# Shaping a minibinder against bacteriohemerythrin

This site on bacteriohemerythrin poses a problem of mixed chemistry. Aromatic and aliphatic side chains lie among charged and polar ones on a mostly helical surface, so a binder must cover greasy patches without stranding the groups that need water or a hydrogen-bonding partner.

Target sequence: MQWTEEQYGTTVPKFDEEHKNLFRFVNQLHRSIVESKDRSIVKHNLDALVSYVVEHFRSEEEMMQSKGFEGYEAHKRSHDKFVETCANLQEQFAAGQDNITLETMQYIKNWLDSHIPNTDRQYGPFLAGG

Starting binder, 67 residues: QNKLSKLEKLEIKMRKLLAKMAKKYFNAFLAKKEGDYKGEKELLKEADEMEEEFEKMEKMRDELKNQ

Predicted structure:
Amino acid sequence: MQWTEEQYGTTVPKFDEEHKNLFRFVNQLHRSIVESKDRSIVKHNLDALVSYVVEHFRSEEEMMQSKGFEGYEAHKRSHDKFVETCANLQEQFAAGQDNITLETMQYIKNWLDSHIPNTDRQYGPFLAGG
Amino acid sequence: QNKLSKLEKLEIKMRKLLAKMAKKYFNAFLAKKEGDYKGEKELLKEADEMEEEFEKMEKMRDELKNQ
Repeated sequence: MQWTEEQYGTTVPKFDEEHKNLFRFVNQLHRSIVESKDRSIVKHNLDALVSYVVEHFRSEEEMMQSKGFEGYEAHKRSHDKFVETCANLQEQFAAGQDNITLETMQYIKNWLDSHIPNTDRQYGPFLAGG
Repeated sequence: QNKLSKLEKLEIKMRKLLAKMAKKYFNAFLAKKEGDYKGEKELLKEADEMEEEFEKMEKMRDELKNQ
């Protein structure tokens, strides 16, 4: 995934920067699935990505809540659903389901390509200036 | 034969670099979680440099395979 202002810019510099970092984790996970023969490296990168996602969502939710953004609850429900899905995928990968790692990458990329442009941008006008 | 040895050595280097990059990304997350934002930025910059190095190795691997 490659971050561009046109496709992903939220007008909130902090979260634009965190989205760029998130794409680094996504790209690293994908590369480890393709290039690594060591499941522990893939697992480490998956765990790192999910951990970063959780922390990033917490940062967004805190700012939305502190500024009284009316879309907070719907946004948090979307975040909580994705985190739950990621936790289930981590559990399945730990149980030895190798094929699910490629499906995990496609799911993660599709979710982010929908969520950032369509959902995260809703907070931009309200949170801008932070 | 020489090409096969070079390709095998290159692939070993690529896998080792991939493992180092994985550690950098995770340590960057830990720095962020602990509020060490300067440390986070430094680790991500190092990971970007490793990414550039990895891309160079990918091109070399492709060239060796096409010889």

All structures and binding effects here are inferred by computation, not observed in experiments. Each design adds mutations to the baseline, the best binder so far.

## The target's central polar patch and aromatic surface

The first design combines M21R, E51A and F54L. The binder's Met21 rests on the target's Gln28, while Glu51 forms a salt bridge with target Arg31 and Phe54 covers target Arg31 and Glu35. Swap these in and the predicted result is a weaker binder. No reliable pose emerges. Removing an acid and adding a base near Arg31 may be costly, but the effects cannot be separated.

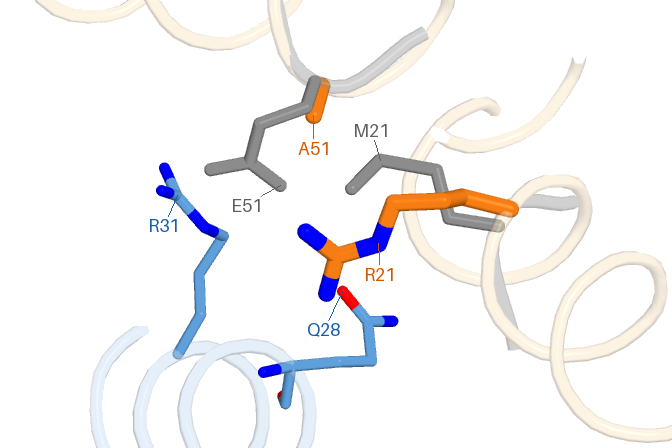
M21R and E51A, overlaid on the earlier pose by target Gln28 and Arg31, with old side chains gray, new ones orange and target residues blue. Only one of the repeated predictions is pictured each time, with dashes for its possible hydrogen bonds; a bond that most other predictions lack is treated as absent in the text.

Y25N shrinks a tyrosine lying across the target's Arg24, Phe25 and Gln28. The model says it strengthens the interface, making this the baseline. Asn25 touches only Phe25, and the binder's Leu44 shifts from target Asn21 to Arg24. Fewer contacts hardly explain a gain, though the ring may have crowded its neighbors.

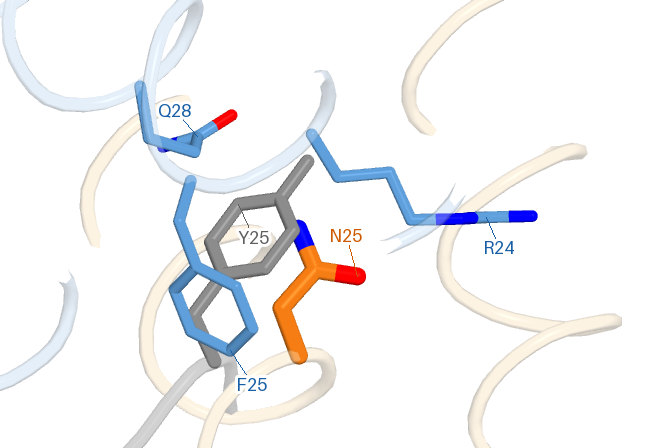
Y25N beside target Arg24, Phe25 and Gln28.

F29M replaces a ring that sits against the target's Ser51, Tyr52 and Glu55. The predicted verdict is unfavorable, and the binder cannot be placed with confidence. Flexible methionine probably substitutes poorly for a broad, rigid face.

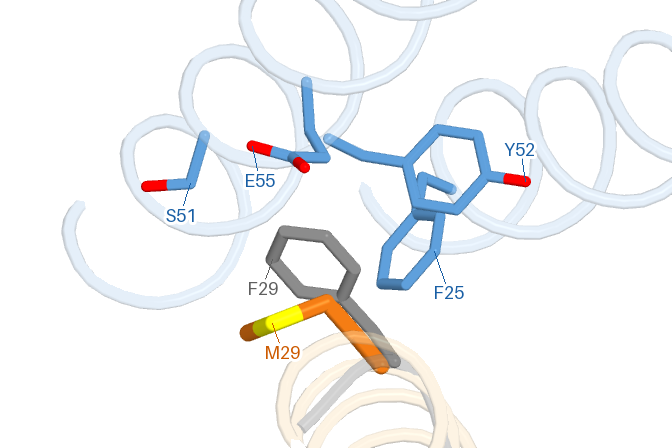
F29M, overlaid on the earlier pose near target Phe25, Ser51, Tyr52 and Glu55.

## Contacts around the target's Glu35, Gln28 and Ala48

R61Y changes an arginine that pairs with the target's Glu35. With it, the binder is expected to end up weaker. The pose is again uncertain, but tyrosine cannot supply the positive charge, a plausible cause.

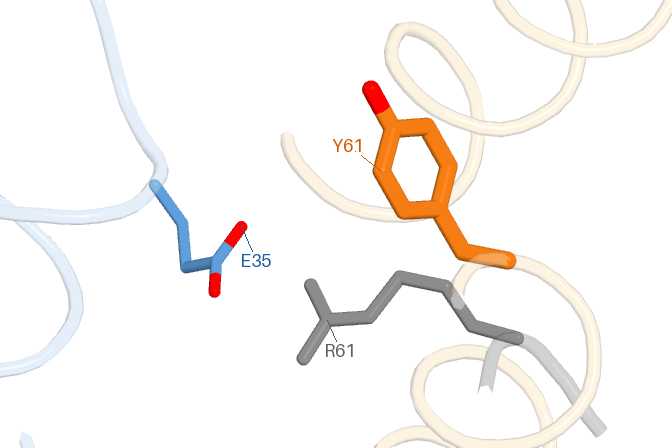
R61Y near target Glu35.

E11K alters a residue with no lasting target contact, and F26Y adds a hydroxyl to the ring over target Ala48. The model says the pair strengthens the interface, and both join the baseline. Tyr26 stays on Ala48, Lys11 finds no steady partner, and the binder's Leu18 trades target Glu35 for Ser32. These contacts leave the gain unexplained.

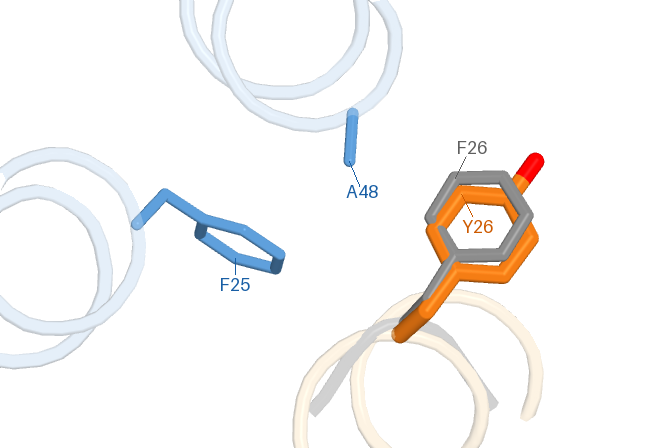
F26Y with target Phe25 and Ala48.

A22S, K32E and E55Y come together. The binder's Ala22 grazes target Gln28, His44 and Asn45, its Lys32 pairs with target Glu18, and its Glu55 brushes target Arg31. The computed verdict is unfavorable. Ser22 hydrogen-bonds to Gln28 and Asn45, while Tyr55 makes no lasting contact. Glu32 bonds to target Tyr52 but faces Glu18, and that repulsion may contribute.

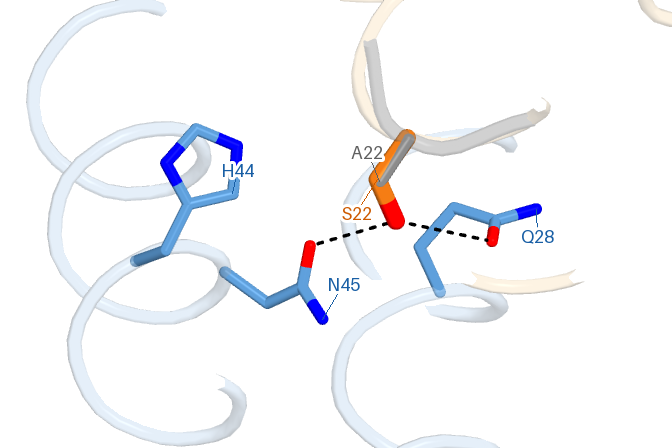
A22S among target Gln28, His44 and Asn45.

E58G removes an acid that pairs with the target's Arg31 while lying near its Glu35. Swap it in and predicted binding weakens. Gly58 has no steady partner, and the binder's Arg15 leaves Glu35. The lost salt bridge could be responsible, as could glycine's tendency to loosen helices.

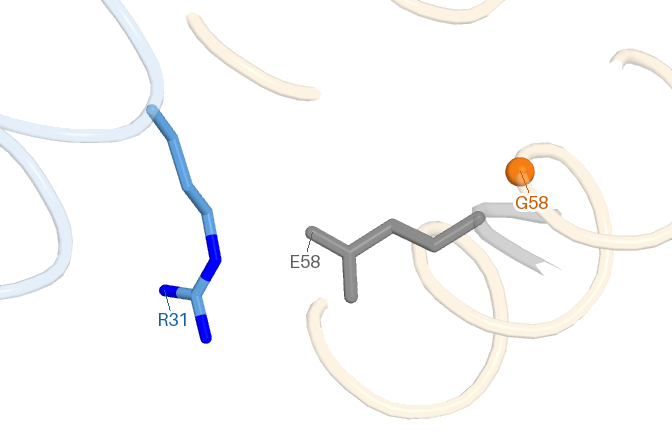
E58G near target Arg31.

A22S returns with G39L and E51V. The binder's Ala22 still skims target Gln28, His44 and Asn45, Gly39 has no regular contact, and Glu51 pairs with target Arg31. The model says the interface strengthens, so all three are kept. Ser22 again bonds to Gln28 and Asn45, Val51 and the binder's Met21 lean on Arg31, and Leu39 stays clear. Arginine's hydrocarbon stem can accept nonpolar partners, which may compensate for the lost charge pair, though no mutation can be credited alone.

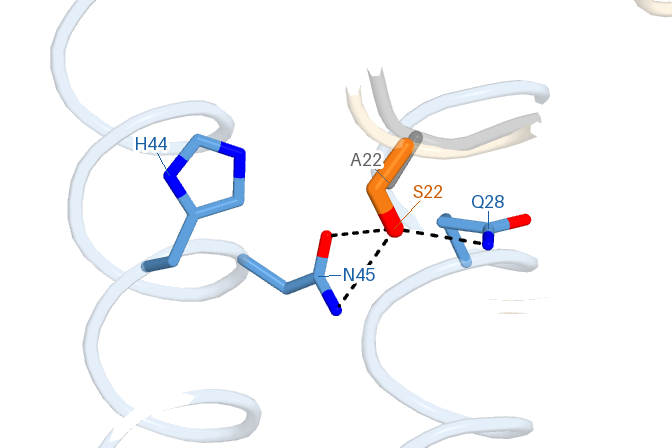
A22S with target Gln28, His44 and Asn45.

## The target's Arg24 region and the groove by Ser32

L44M and R61Y replace residues that respectively rest on the target's Arg24 and pair with its Glu35. The predicted verdict is unfavorable. Met44 only brushes target Asn21 and Arg24, and Tyr61 loses Glu35, although the binder's Lys11 now pairs with it. Since R61Y also scores worse alone, it may account for the decline.

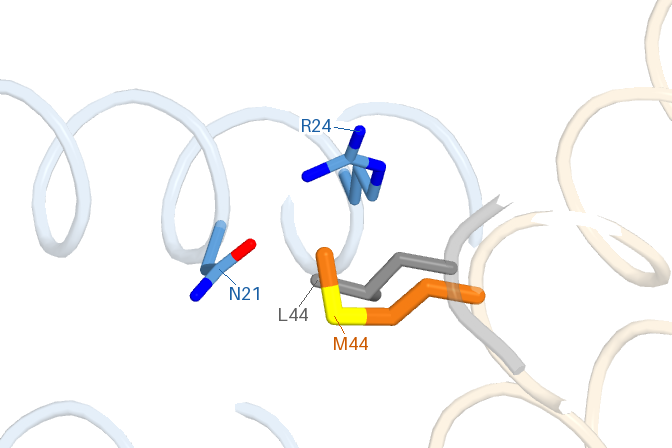
L44M beside target Asn21 and Arg24.

L18I changes a leucine that touches the target's Arg31 and Ser32 and makes a backbone hydrogen bond with its Gln28, while L44F enlarges the residue on target Arg24. Swap these in and the modelled binder is stronger, becoming the baseline. Ile18 keeps those contacts and adds target Glu35, and Phe44 spreads across target Asn21, Arg24 and Phe25. Broader coverage at either position could explain the gain.

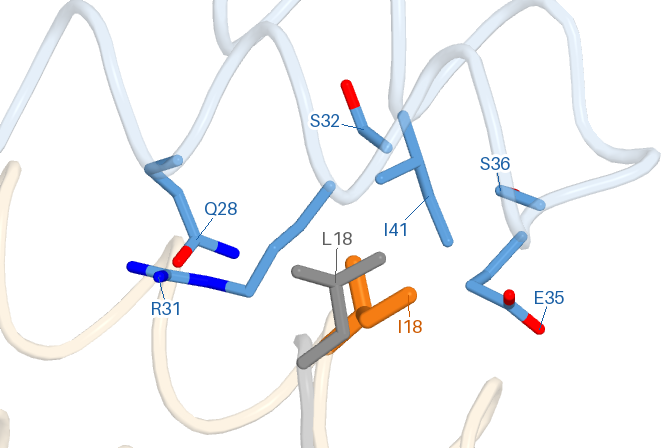
L18I amid target Gln28, Arg31, Ser32 and Glu35.

R15H, I18N and S22E alter one stretch of helix. Arg15 touches the target's Ser36, Ile18 covers its Arg31, Ser32 and Glu35, and Ser22 bonds to its Gln28 and Asn45. The model says the interface weakens sharply. His15 stays on Ser36, but Asn18 has only a hydrogen bond to Gln28. Glu22 presses among target Gln28, Ile41, His44 and Asn45, bonding to His44, and the binder's Lys32 loses target Glu18. Giving up nonpolar cover while crowding in a charge is a likely cost.

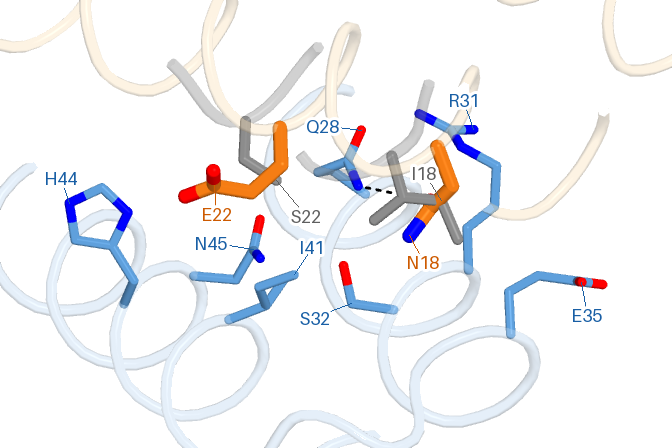
I18N and S22E near target Gln28, Arg31, Ser32, Glu35, Ile41, His44 and Asn45.

N25D and Y26L change the asparagine on the target's Phe25 and the tyrosine over its His44 and Ala48. The computed verdict is unfavorable. Asp25 gains a salt bridge to target Arg24 and a hydrogen bond to target Gln28, but the binder's Ile18, Met21 and Ser22 lose contacts with Gln28. Leu26 no longer reaches Ala48. The new polar bonds apparently fail to repay these losses.

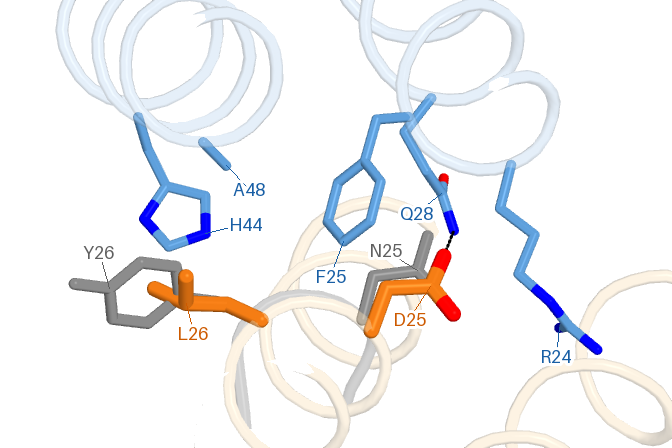
N25D and Y26L with target Arg24, Phe25, Gln28, His44 and Ala48.

## The target's Tyr52 and Phe25 and their neighbors

A19V, K32Q and M57L come next. Ala19 grazes the target's Ile41, Lys32 pairs with its Glu18, and Met57 has no steady contact. With these, the binder is predicted to be stronger, and they enter the baseline. Val19 settles on Ile41, Gln32 touches and hydrogen-bonds to target Tyr52, and Leu57 stays clear. The binder's Lys33 also reaches target Glu55. Together these contacts may outweigh the lost salt bridge.

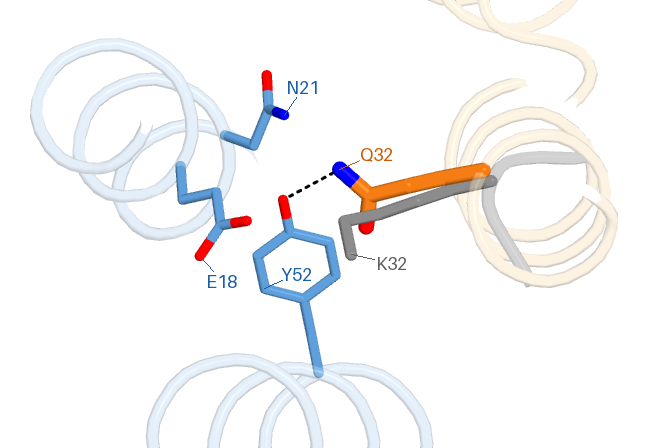
K32Q near target Glu18, Asn21 and Tyr52.

F29L replaces the ring spanning the target's Phe25, Ser51, Tyr52 and Glu55, and R61Q neutralizes the partner of its Glu35. The model says the interface weakens. Leu29 reaches only Tyr52, Gln61 hardly meets Glu35, and the binder's Tyr26 and Gln32 lose packing too. Either mutation could be responsible, given the earlier results at both positions.

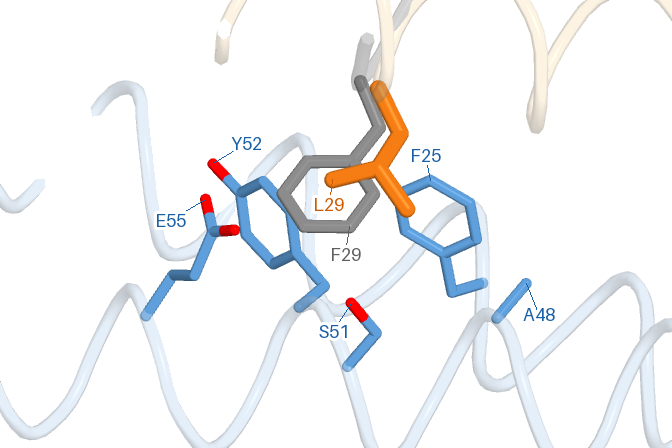
F29L with target Phe25, Ala48, Ser51, Tyr52 and Glu55.

M21E, Q32E and E55Y alter a methionine skimming the target's Gln28 and Arg31, the glutamine on its Tyr52, and a glutamate with no steady partner. The predicted verdict is neutral, so the baseline stands. Glu21 forms a salt bridge with Arg31, and Tyr55 hydrogen-bonds to it. Glu32 keeps Tyr52 but approaches target Glu18, while the binder's Ile18 and Ser22 lose their bonds to Gln28. Gains and losses probably cancel.

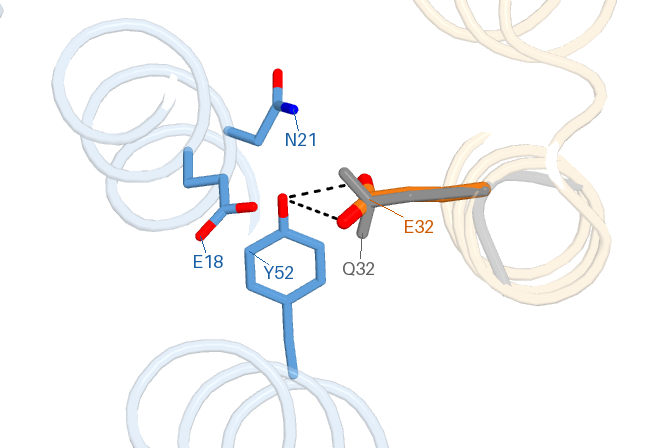
Q32E near target Glu18, Asn21 and Tyr52.

Y26H and F44T change the rings covering, respectively, the target's His44 and Ala48 and its Asn21, Arg24 and Phe25. Swap these in and the binder is expected to be much weaker. His26 retains only His44, and Thr44 only Arg24. Uncovering two patches at once likely explains the large drop.

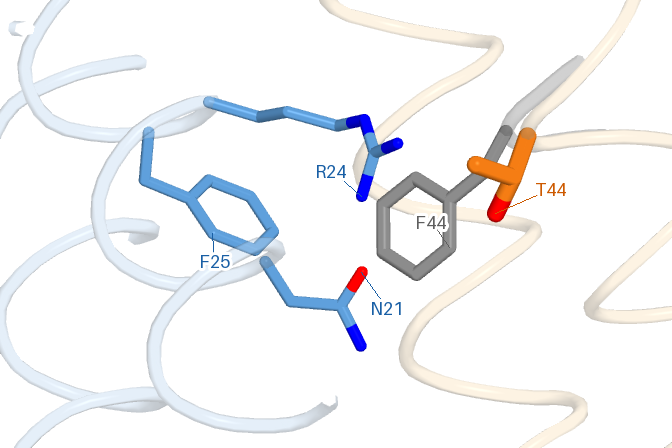
F44T beside target Asn21, Arg24 and Phe25.

F44M alone replaces the ring on the target's Asn21, Arg24 and Phe25. The model says it weakens the interface. Met44 touches only Asn21, suggesting that the ring's breadth matters in its own right.

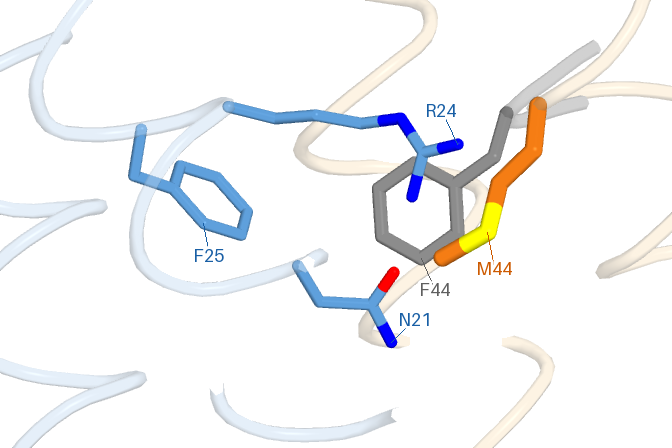
F44M beside target Asn21, Arg24 and Phe25.

## The whole interface

The best design carries E11K, L18I, A19V, A22S, Y25N, F26Y, K32Q, G39L, L44F, E51V and M57L. It is predicted to bind far better than the start, with a confidently modelled interface.

Final sequence: QNKLSKLEKLKIKMRKLIVKMSKKNYNAFLAQKEGDYKLEKELFKEADEMVEEFEKLEKMRDELKNQ

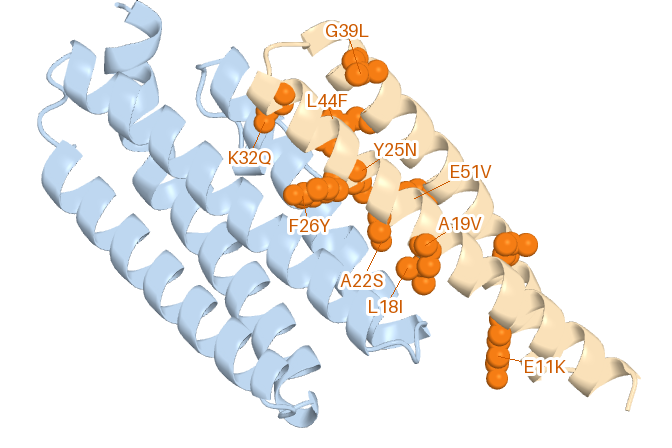
The final complex, with the target pale blue, the binder pale orange and side chains that differ from the start as orange spheres.

The predictions favor broad aromatic side chains at three binder positions: Phe29 by the target's Tyr52, Phe44 across its Asn21, Arg24 and Phe25, and Tyr26 over its His44 and Ala48. Branched nonpolar residues appear to suit positions 18, 19 and 51, against the target's Ser32, Ile41 and Arg31 respectively. Neutral polar residues fit elsewhere: serine at 22, asparagine at 25 and glutamine at 32. The binder's Arg61, facing target Glu35, and its Glu58 are worth keeping. Many of these preferences rest on combined mutations and remain tentative.

The predictions argue against shrinking the rings, neutralizing position 61 or putting glycine at 58. More tentatively, they disfavor a polar residue at 18 and a bulky acid at 22. Extra salt bridges seem to offer little when they come at the expense of the hydrogen bonds to the target's Gln28.